Recognition of a DUF3830 family protein by a nanobody

The target was a DUF3830 family protein from the Bacteroidota/Chlorobiota group, with the sequence: MTGFKIITEDKQEIRFNFYVDTAPTTSKAFIEILPFTRMFYHARVSGQEIWIDDVPPLDIIQENASVFTEPGEVVFGPMKPIRSKTSNCFGIYYGNGKGLDACNIFAKVFDADKQKLIDLGNNIWKNGSQELTITFLDS

The starting binder was a nanobody (VHH), with the sequence: QVQLQESGGGLVQAGGSLRLSCAASGNLFSIILIGWYRQAPGKEREFVAGIVRGRLAYADSVKGRFTISRDNAKNTVYLQMNSLKPEDTAVYYCAALDEDTFTMYWGQGTQVTVSS

Backbone model:
């Protein structure tokens, strides 16, 4: 298994590859909480990001952590060291942004699914939220 | 290396039940996920149920009808499938994920056919 996928309310699938070389610990921990369903919201200050702060908890440390991301990258806020703003958060950048704290960058959208991710992010920006199911990739 | 052998597939009428078994062998120490995927004709393979480091996980389409369990002494995983529907017709694959290599191991598959 090289990643995960998102299933949107209208049943579109958006696939992500794990950064298994640079973020193996975060990738492994994320697999352990799949599948889950959550209401995602748009970030207020970090830019073109959709996110949640109620992911099933992962007790991991910083790994490949940065405030700087590329469009399509996925981040997790580690619980150690303790940071008050981003602990146990899960975010997906559909465009440009900068994190409030250094979060683990551990996955990126498949090139073929990039436009679907942009459309999802713009929908959440416009409409406030969307329920997404995060689940196992089919390979 | 991990080897997976499925058994228990067959033909059953809608509303019926089947129990699938997957015997696992080889180096299992790094396996984080062991469970079941299925592939219906003309469709993508999809996750059905798994044991993820002890936690049971199910696809929404099978919750309440399918139960996954494990016999650690036999290294065998079971999928109890109840209230079967024609849309459950598929080849069912046992799968295991190695957390150290991110390698997914697959069995050869067992056919489940649910008739009206």
């Amino acid at each position: 298994m090289t990643g995960f996928k998102i299933i949107t309310e209208d049943k579109q699938e958006i696939r992500f590859n794990f950064y298994v070389d640079t973020a193996p610990t975060t990738s492994k921990a994320f697999i352990e909480i799949l599948p889950f369903t959550r209401m995602f919201y748009h970030a207020r200050v970090s830019g073109q990001e959709i996110w949640i702060d109620d992911v099933p908890p992962l007790d991991i440390i910083q790994e490949n952590a940065s405030v700087f991301t590329e469009p399509g990258e996925v981040v997790f806020g580690p619980m150690k060291p303790i940071r008050s703003k981003t602990s146990n958060c899960f975010g997906i950048y559909y465009g440009n942004g900068k994190g409030l704290d250094a979060c683990n960058i551990f996955a990126k959208v498949f090139d073929a699914d990039k436009q679907k991710l942009i459309d999802l992010g713009n929908n959440i920006w416009k409409n406030g939220s969307q329920e997404l199911t995060i689940t196992f990739l089919d390979s | 290396q991990v080897q997976l052998q499925e058994s228990g597939g067959g033909l059953v009428q809608a509303g019926g039940s089947l129990r699938l078994s997957c015997a696992a062998s080889g180096n299992l120490f790094s396996i984080i996920l062991i469970g079941w995927y299925r592939q219906a004709p003309g469709k993508e393979r999809e996750f059905v149920a798994g044991i993820v480091r002890g936690r049971l996980a199910y696809a929404d389409s099978v919750k309440g009808r399918f139960t996954i369990s494990r016999d650690n002494a036999k290294n065998t995983v079971y999928l109890q499938m109840n209230s079967l529907k024609p849309e459950d017709t598929a080849v069912y694959y046992c799968a295991a994920l190695d957390e150290d290599t991110f390698t997914m191991y697959w069995g050869q598959g067992t056919q489940v056919t649910v008739s009206s």

All structures and binding outcomes described here were computed, and none was measured in an assay. Residues are numbered sequentially along each chain, not by an antibody scheme.

The site comprised a helical stretch of the target from Pro24 to Ile33, the loop after it, and the C-terminal segment around Phe136. In the starting model, binder Phe102 in CDR3 lay against target Val20, Pro24, Ser27, Lys28 and Ile31, and binder Ile32 and Leu97 also touched that isoleucine. From CDR2, Val52 met target Glu32, Arg53 formed a salt bridge with it, and Arg55 hydrogen-bonded to the backbone of target Glu32 and Leu34. Binder Leu33 and Phe47 rested against target Phe136. Each variant was made from the running best, initially the starting design, and compared with it.

Mutation of binder Met104 to Gln, in CDR3, was predicted to be strongly deleterious. The methionine had no persistent contact with the target, yet the variant could not be placed reliably on the site. Glutamine is similar in length but much more polar; no lost contact explained why that mattered.

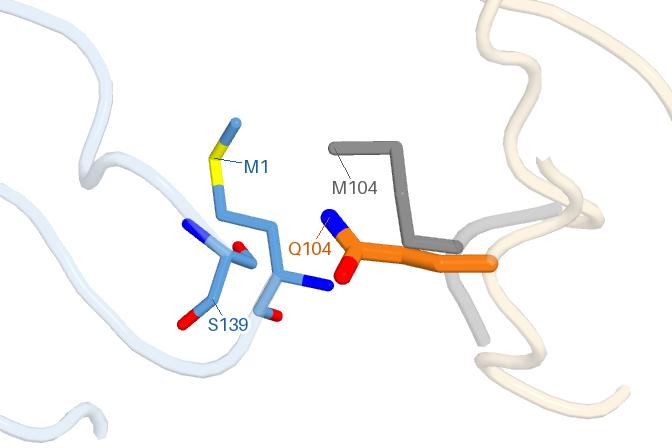
Met104 to Gln is overlaid on the earlier pose, with the old side chain gray, the new one orange, and target Met1 and Ser139 blue. Only one of the repeated predictions is pictured each time, with dashes for its possible hydrogen bonds; the discussion ignores those that don't recur across predictions.

Phe29 to Ser in CDR1, together with Asp100 to Asn in CDR3, gave a better predicted binder. Neither position held a steady contact before or after, so direct contacts did not explain the gain, and neither mutation could be credited alone. Removing a negative charge may have suited a site bearing several acidic residues. Both mutations were carried forward. In this new running best, binder Leu97, Phe102 and Met104 engaged target Met1, and binder Val52 also reached target Phe136.

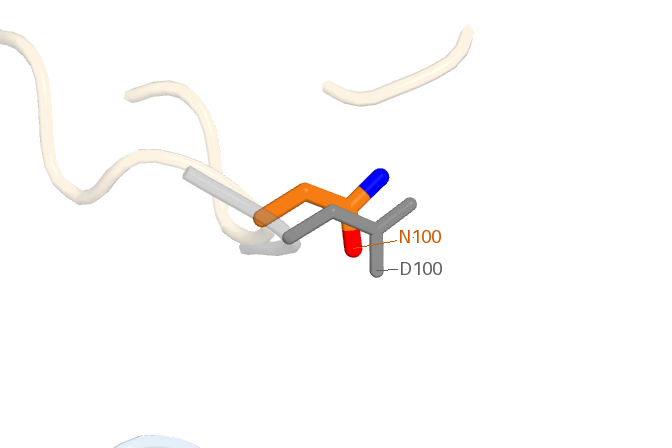
Asp100 to Asn is shown, with no target residue near enough to be drawn.

With Leu97 to Tyr, in CDR3, predicted binding was much weaker. The leucine had nestled against target Met1 and Ile31, two nonpolar side chains, whereas the variant had no dependable binding geometry. A longer, rigid ring ending in a hydroxyl probably fitted this space poorly.

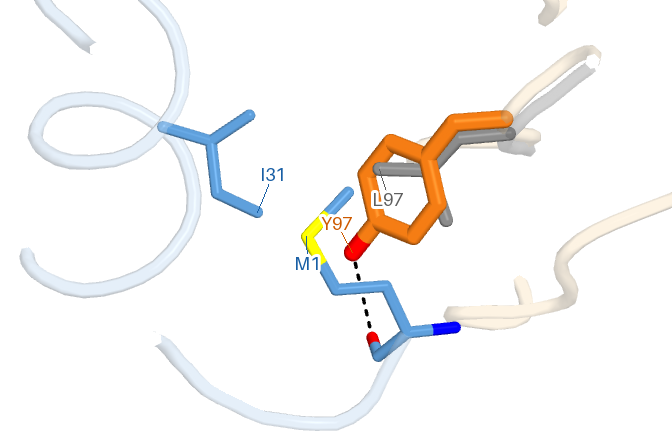
Leu97 to Tyr is shown with target Met1 and Ile31.

Combining Leu33 to Ile in CDR1 with Val52 to His in CDR2 sharply decreased predicted affinity. Both original residues had touched target Phe136, and the valine also met target Glu32. The variant's position on the target was uncertain. Isoleucine moves a branch closer to the backbone and histidine adds bulk and polarity, so either could have disturbed the fit around the target's aromatic ring.

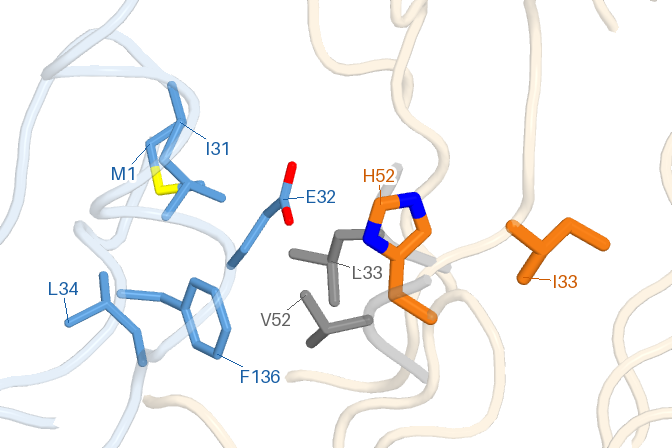
Val52 to His and Leu33 to Ile are overlaid on the earlier pose, with target Met1, Ile31, Glu32, Leu34 and Phe136.

The variant carrying Leu33 to Tyr and, in CDR2, Gly54 to Thr was a far poorer predicted binder. No well-defined complex emerged. Tyrosine may have been too large for the leucine's place beside target Phe136. The glycine had no lasting contact, but threonine could have restricted the loop's backbone, and the two effects were not separated.

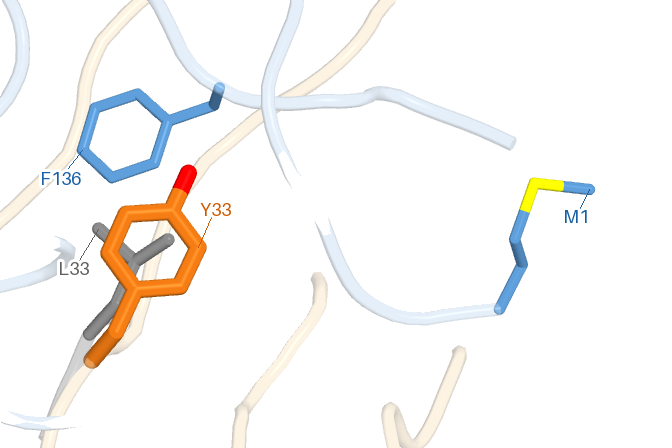
Leu33 to Tyr is shown with target Met1 and Phe136.

Ile32 to Phe in CDR1, paired with Met104 to Arg, was predicted to be highly deleterious. The isoleucine had leaned on target Glu32 and the methionine on target Met1, while the variant's contacts could not be assigned. Either a rigid ring beside the helix or a charge at a nonpolar contact might have been responsible.

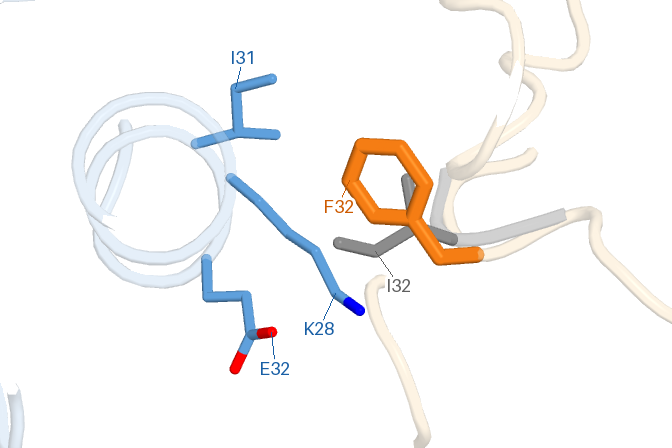
Ile32 to Phe is overlaid on the earlier pose, with target Lys28, Ile31 and Glu32.

When Val52 to Ala was combined with Thr103 to Trp in CDR3, predicted affinity fell steeply. The valine had spanned target Glu32 and Phe136, whereas the threonine only grazed target Met1. The variant, which could not be positioned reliably, thus lost bulk at a central contact and gained it at a marginal one. This pair alone did not show which mattered.

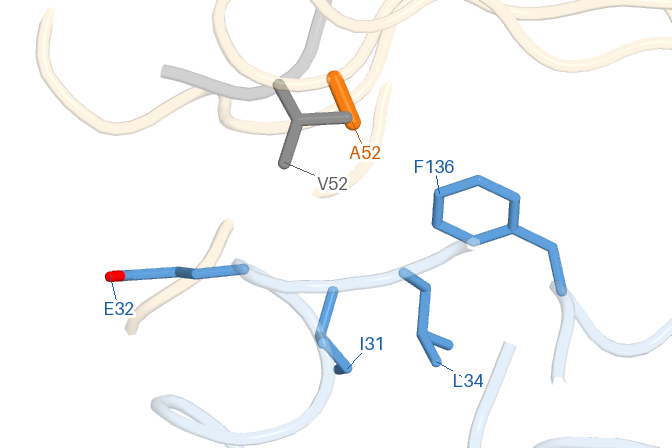
Val52 to Ala is shown with target Ile31, Glu32, Leu34 and Phe136.

Arg55 to Trp, in CDR2, made predicted binding far weaker. The arginine had hydrogen-bonded to the backbone of target Glu32 and Leu34 and lain along target Ile33; with tryptophan, no clear binding mode remained. Backbone carbonyls exposed at the end of a helix are good partners for a flexible, positively charged side chain with several hydrogen-bond donors, and an indole probably could not serve them.

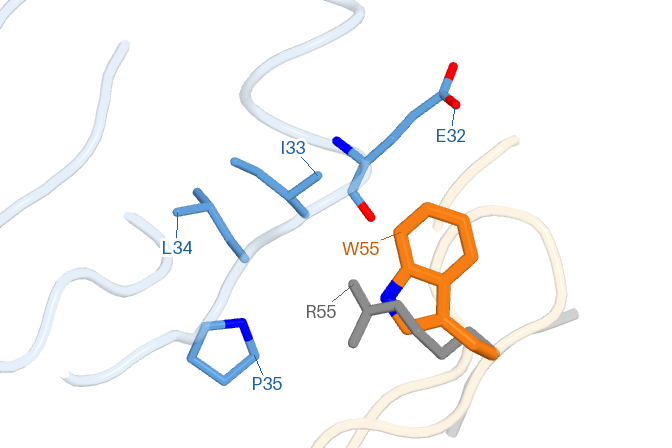
Arg55 to Trp is overlaid on the earlier pose, with target Glu32, Ile33, Leu34 and Pro35.

Changing Phe102 to Pro in CDR3 produced a much poorer predicted binder. The phenylalanine had covered target Val20, Ser27, Lys28 and Ile31, and its backbone had hydrogen-bonded to that of target Met1. Proline lacks both the broad aromatic face and a backbone amide hydrogen, and it constrains the loop. Any of these differences could explain why the variant found no settled position.

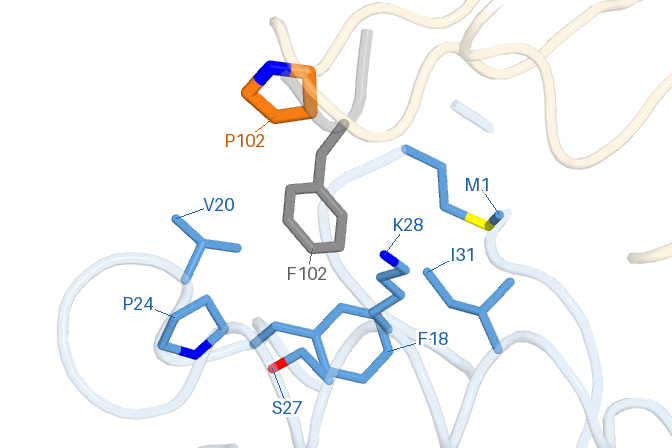
Phe102 to Pro is overlaid on the earlier pose, with target residues including Met1, Val20, Ser27, Lys28 and Ile31.

Val52 to Ala on its own was predicted to be strongly deleterious. The complex was again ill-defined, showing that this mutation sufficed for a large loss without tryptophan at position 103. The valine's two methyl groups apparently filled space between target Glu32 and Phe136 that alanine could not.

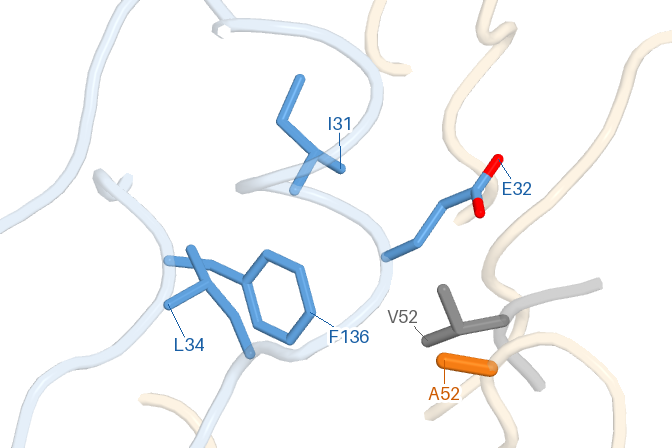
Val52 to Ala appears beside target Ile31, Glu32, Leu34 and Phe136.

After mutation of Arg55 to Phe, predicted affinity decreased greatly. The model offered no trustworthy arrangement of the two proteins. A phenyl ring might in principle lie against target Ile33, but it cannot donate hydrogen bonds to the neighboring backbone. As with tryptophan, this suggested that nonpolar surface was no substitute for the arginine's polar end.

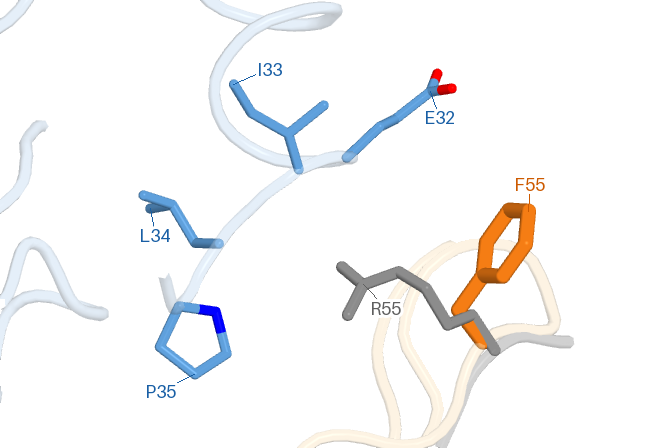
Arg55 to Phe is overlaid on the earlier pose, with target Glu32, Ile33, Leu34 and Pro35.

For Phe102 to Ile, predicted binding was much weaker. Isoleucine retained hydrophobicity and an ordinary backbone amide, yet the variant could not be placed with confidence. Taken with the proline result, this implied that the patch from target Val20 to Ile31 needed the size and flat shape of the ring.

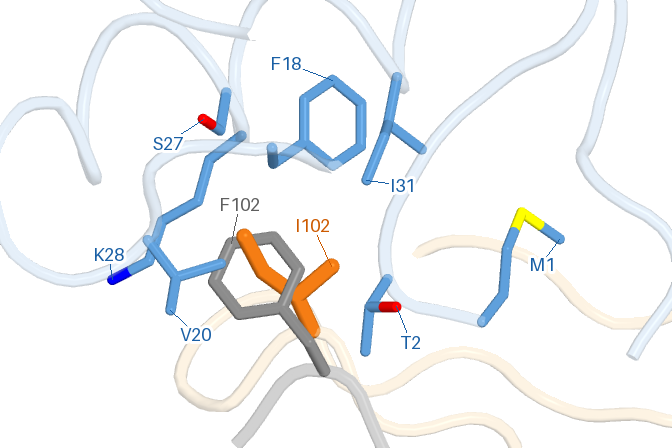
Phe102 to Ile is shown with target residues including Met1, Val20, Ser27, Lys28 and Ile31.

Arg55 to Met with Leu97 to Trp yielded a far poorer predicted binder. Its interface could not be defined. Methionine kept flexibility but lacked donors for the backbone of target Glu32 and Leu34, and tryptophan brought a large ring to the leucine's place by target Met1 and Ile31. Both liabilities agreed with earlier single mutations, although their shares here were unknown.

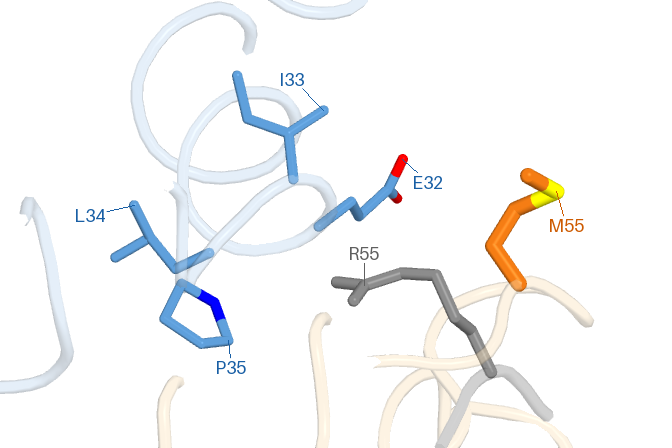
Arg55 to Met is shown with target Glu32, Ile33, Leu34 and Pro35.

Val52 to Leu was predicted to be deleterious. The leucine still touched target Glu32 but met target Ile31 in place of Phe136, and binder Ile32 lost its own contact with target Glu32. The longer side chain seemed to redistribute the packing. The penalty was milder than with alanine, but losses in both directions of size suggested a space closely matched to valine.

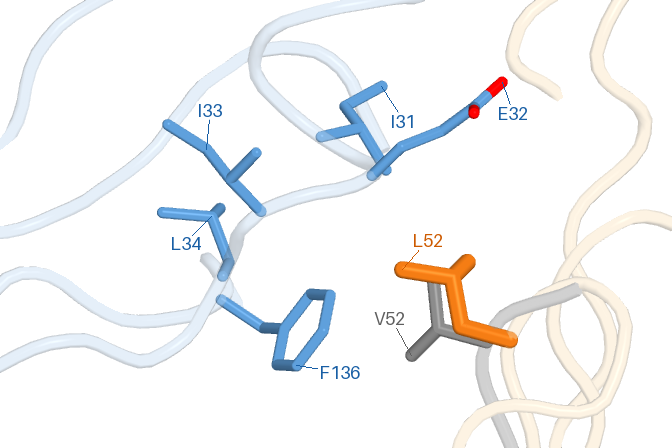
Val52 to Leu is shown with target Ile31, Glu32, Ile33, Leu34 and Phe136.

Two CDR3 mutations, Leu97 to Ile and Glu99 to Lys, together caused a large decrease in predicted affinity. Binder Glu99 had sat near the like charge of target Glu32, so a reversal might have been expected to help, but no reliable complex was obtained. Isoleucine may have spoiled the fit against target Met1 and Ile31, or lysine may have been repelled by target Lys28.

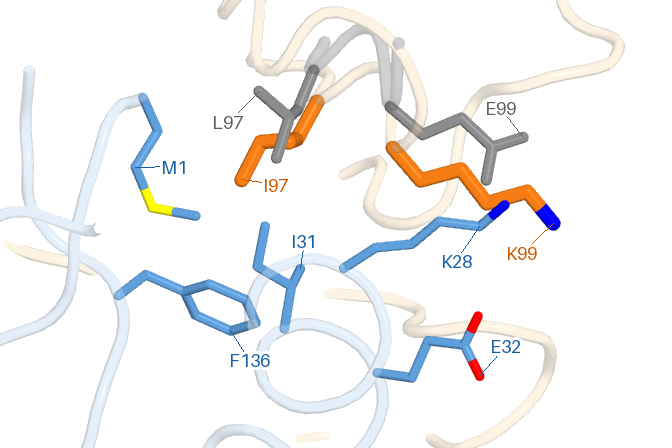
Leu97 to Ile and Glu99 to Lys are shown with target Met1, Lys28, Ile31, Glu32 and Phe136.

Mutation of Glu99 to Asp weakened predicted binding. The aspartate gained a contact with target Lys28 but remained close to the negative charge of target Glu32. Shortening the side chain therefore left the apparent repulsion in place, though the contacts did not explain why the variant fared worse.

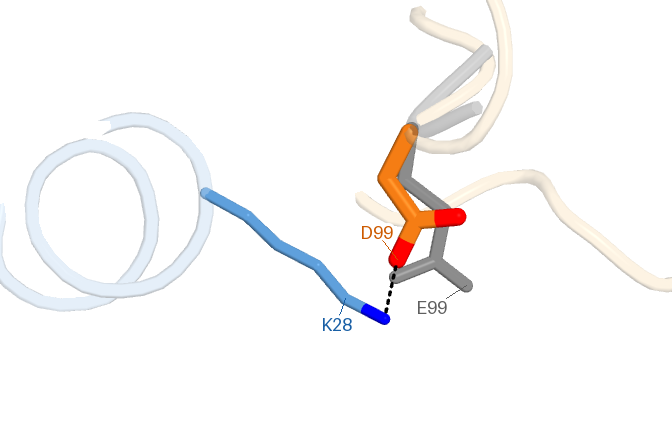
Glu99 to Asp is shown with target Lys28.

With Ile32 to Met, in CDR1, predicted affinity increased. In the running best the isoleucine had touched only target Glu32, whereas methionine extended across target Lys28, Ile31 and Glu32. Its unbranched, flexible chain probably followed the helix surface more closely. Binder Ala57 lost a contact with target Pro35, but binder Glu99 was no longer close to target Glu32 and instead formed a salt bridge with target Lys28, which may also have contributed. This variant became the running best.

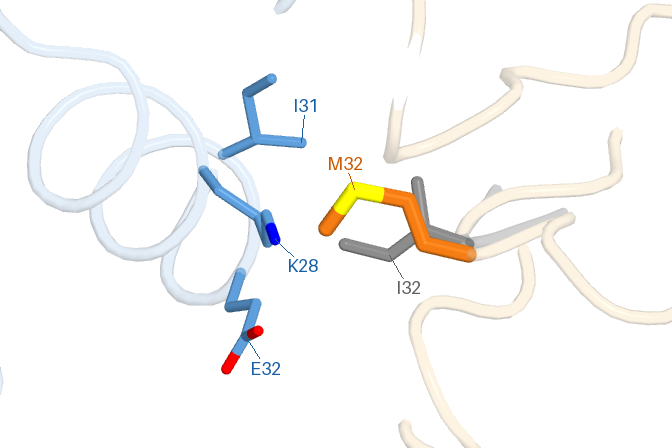
Ile32 to Met is shown with target Lys28, Ile31 and Glu32.

Met104 to Gln, made in this new background, gave a poorer predicted binder. Glutamine kept the contact with target Met1 and added a hydrogen bond to its backbone. However, binder Phe102 lost its backbone hydrogen bond to the same residue, and binder Arg53 came near the like charge of target Lys28. The new bond apparently did not repay these changes. The mutation had cost more in the starting design, where Phe102 had no such bond to lose, so that exchange was at most part of the explanation.

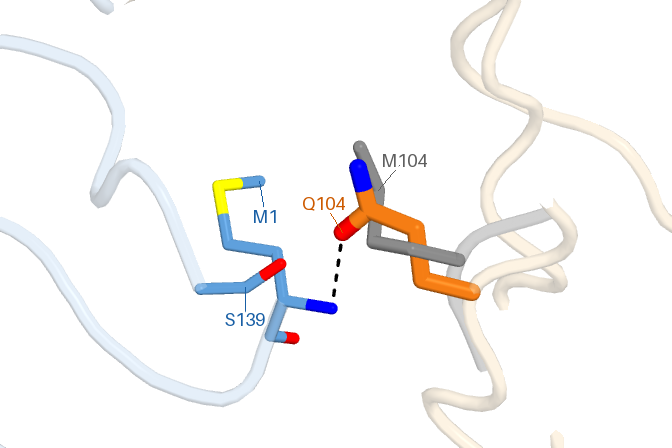
Met104 to Gln is shown with target Met1 and Ser139.

The best design overall carried Phe29 to Ser, Ile32 to Met and Asp100 to Asn. It was a far better predicted binder than the starting nanobody, and its interface was modelled with confidence.

Its sequence was: QVQLQESGGGLVQAGGSLRLSCAASGNLSSIMLIGWYRQAPGKEREFVAGIVRGRLAYADSVKGRFTISRDNAKNTVYLQMNSLKPEDTAVYYCAALDENTFTMYWGQGTQVTVSS

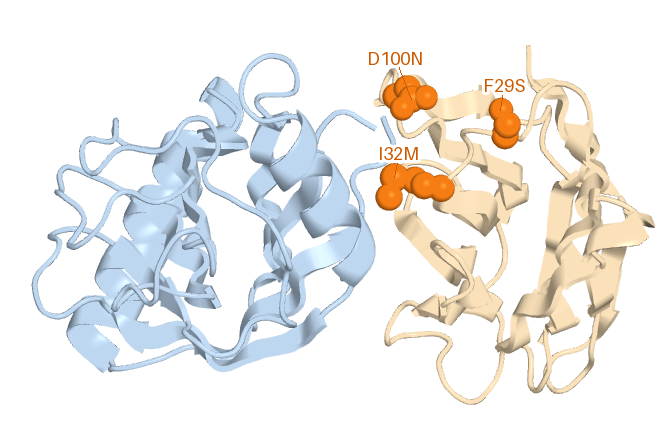
The whole final complex is shown with the target pale blue, the binder pale orange, and the side chains that differ from the start as orange spheres.

Against this target, the predictions favored closely fitted nonpolar side chains along the helix and around target Phe136 and Met1. On the binder, that meant an aromatic ring at 102, flexible methionines at 32 and 104, valine at 52 and leucine at 97. Leucine at 33 also appeared suitable, although it was changed only alongside other mutations. Serine at 29 and asparagine at 100 were favored as a pair, without steady contacts of their own.

The favored polar groups were binder Arg55, donating hydrogen bonds to the target backbone at the helix end, and binder Glu99, paired with target Lys28. Binder Arg53 paired with target Glu32, and framework Tyr37, Phe47 and Trp106 met the target's C-terminal segment, but these positions were never varied. The predictions argued against bulky rings at 97, a smaller or larger residue at 52, nonpolar replacements at 55, loss of the ring at 102 and glutamine at 104.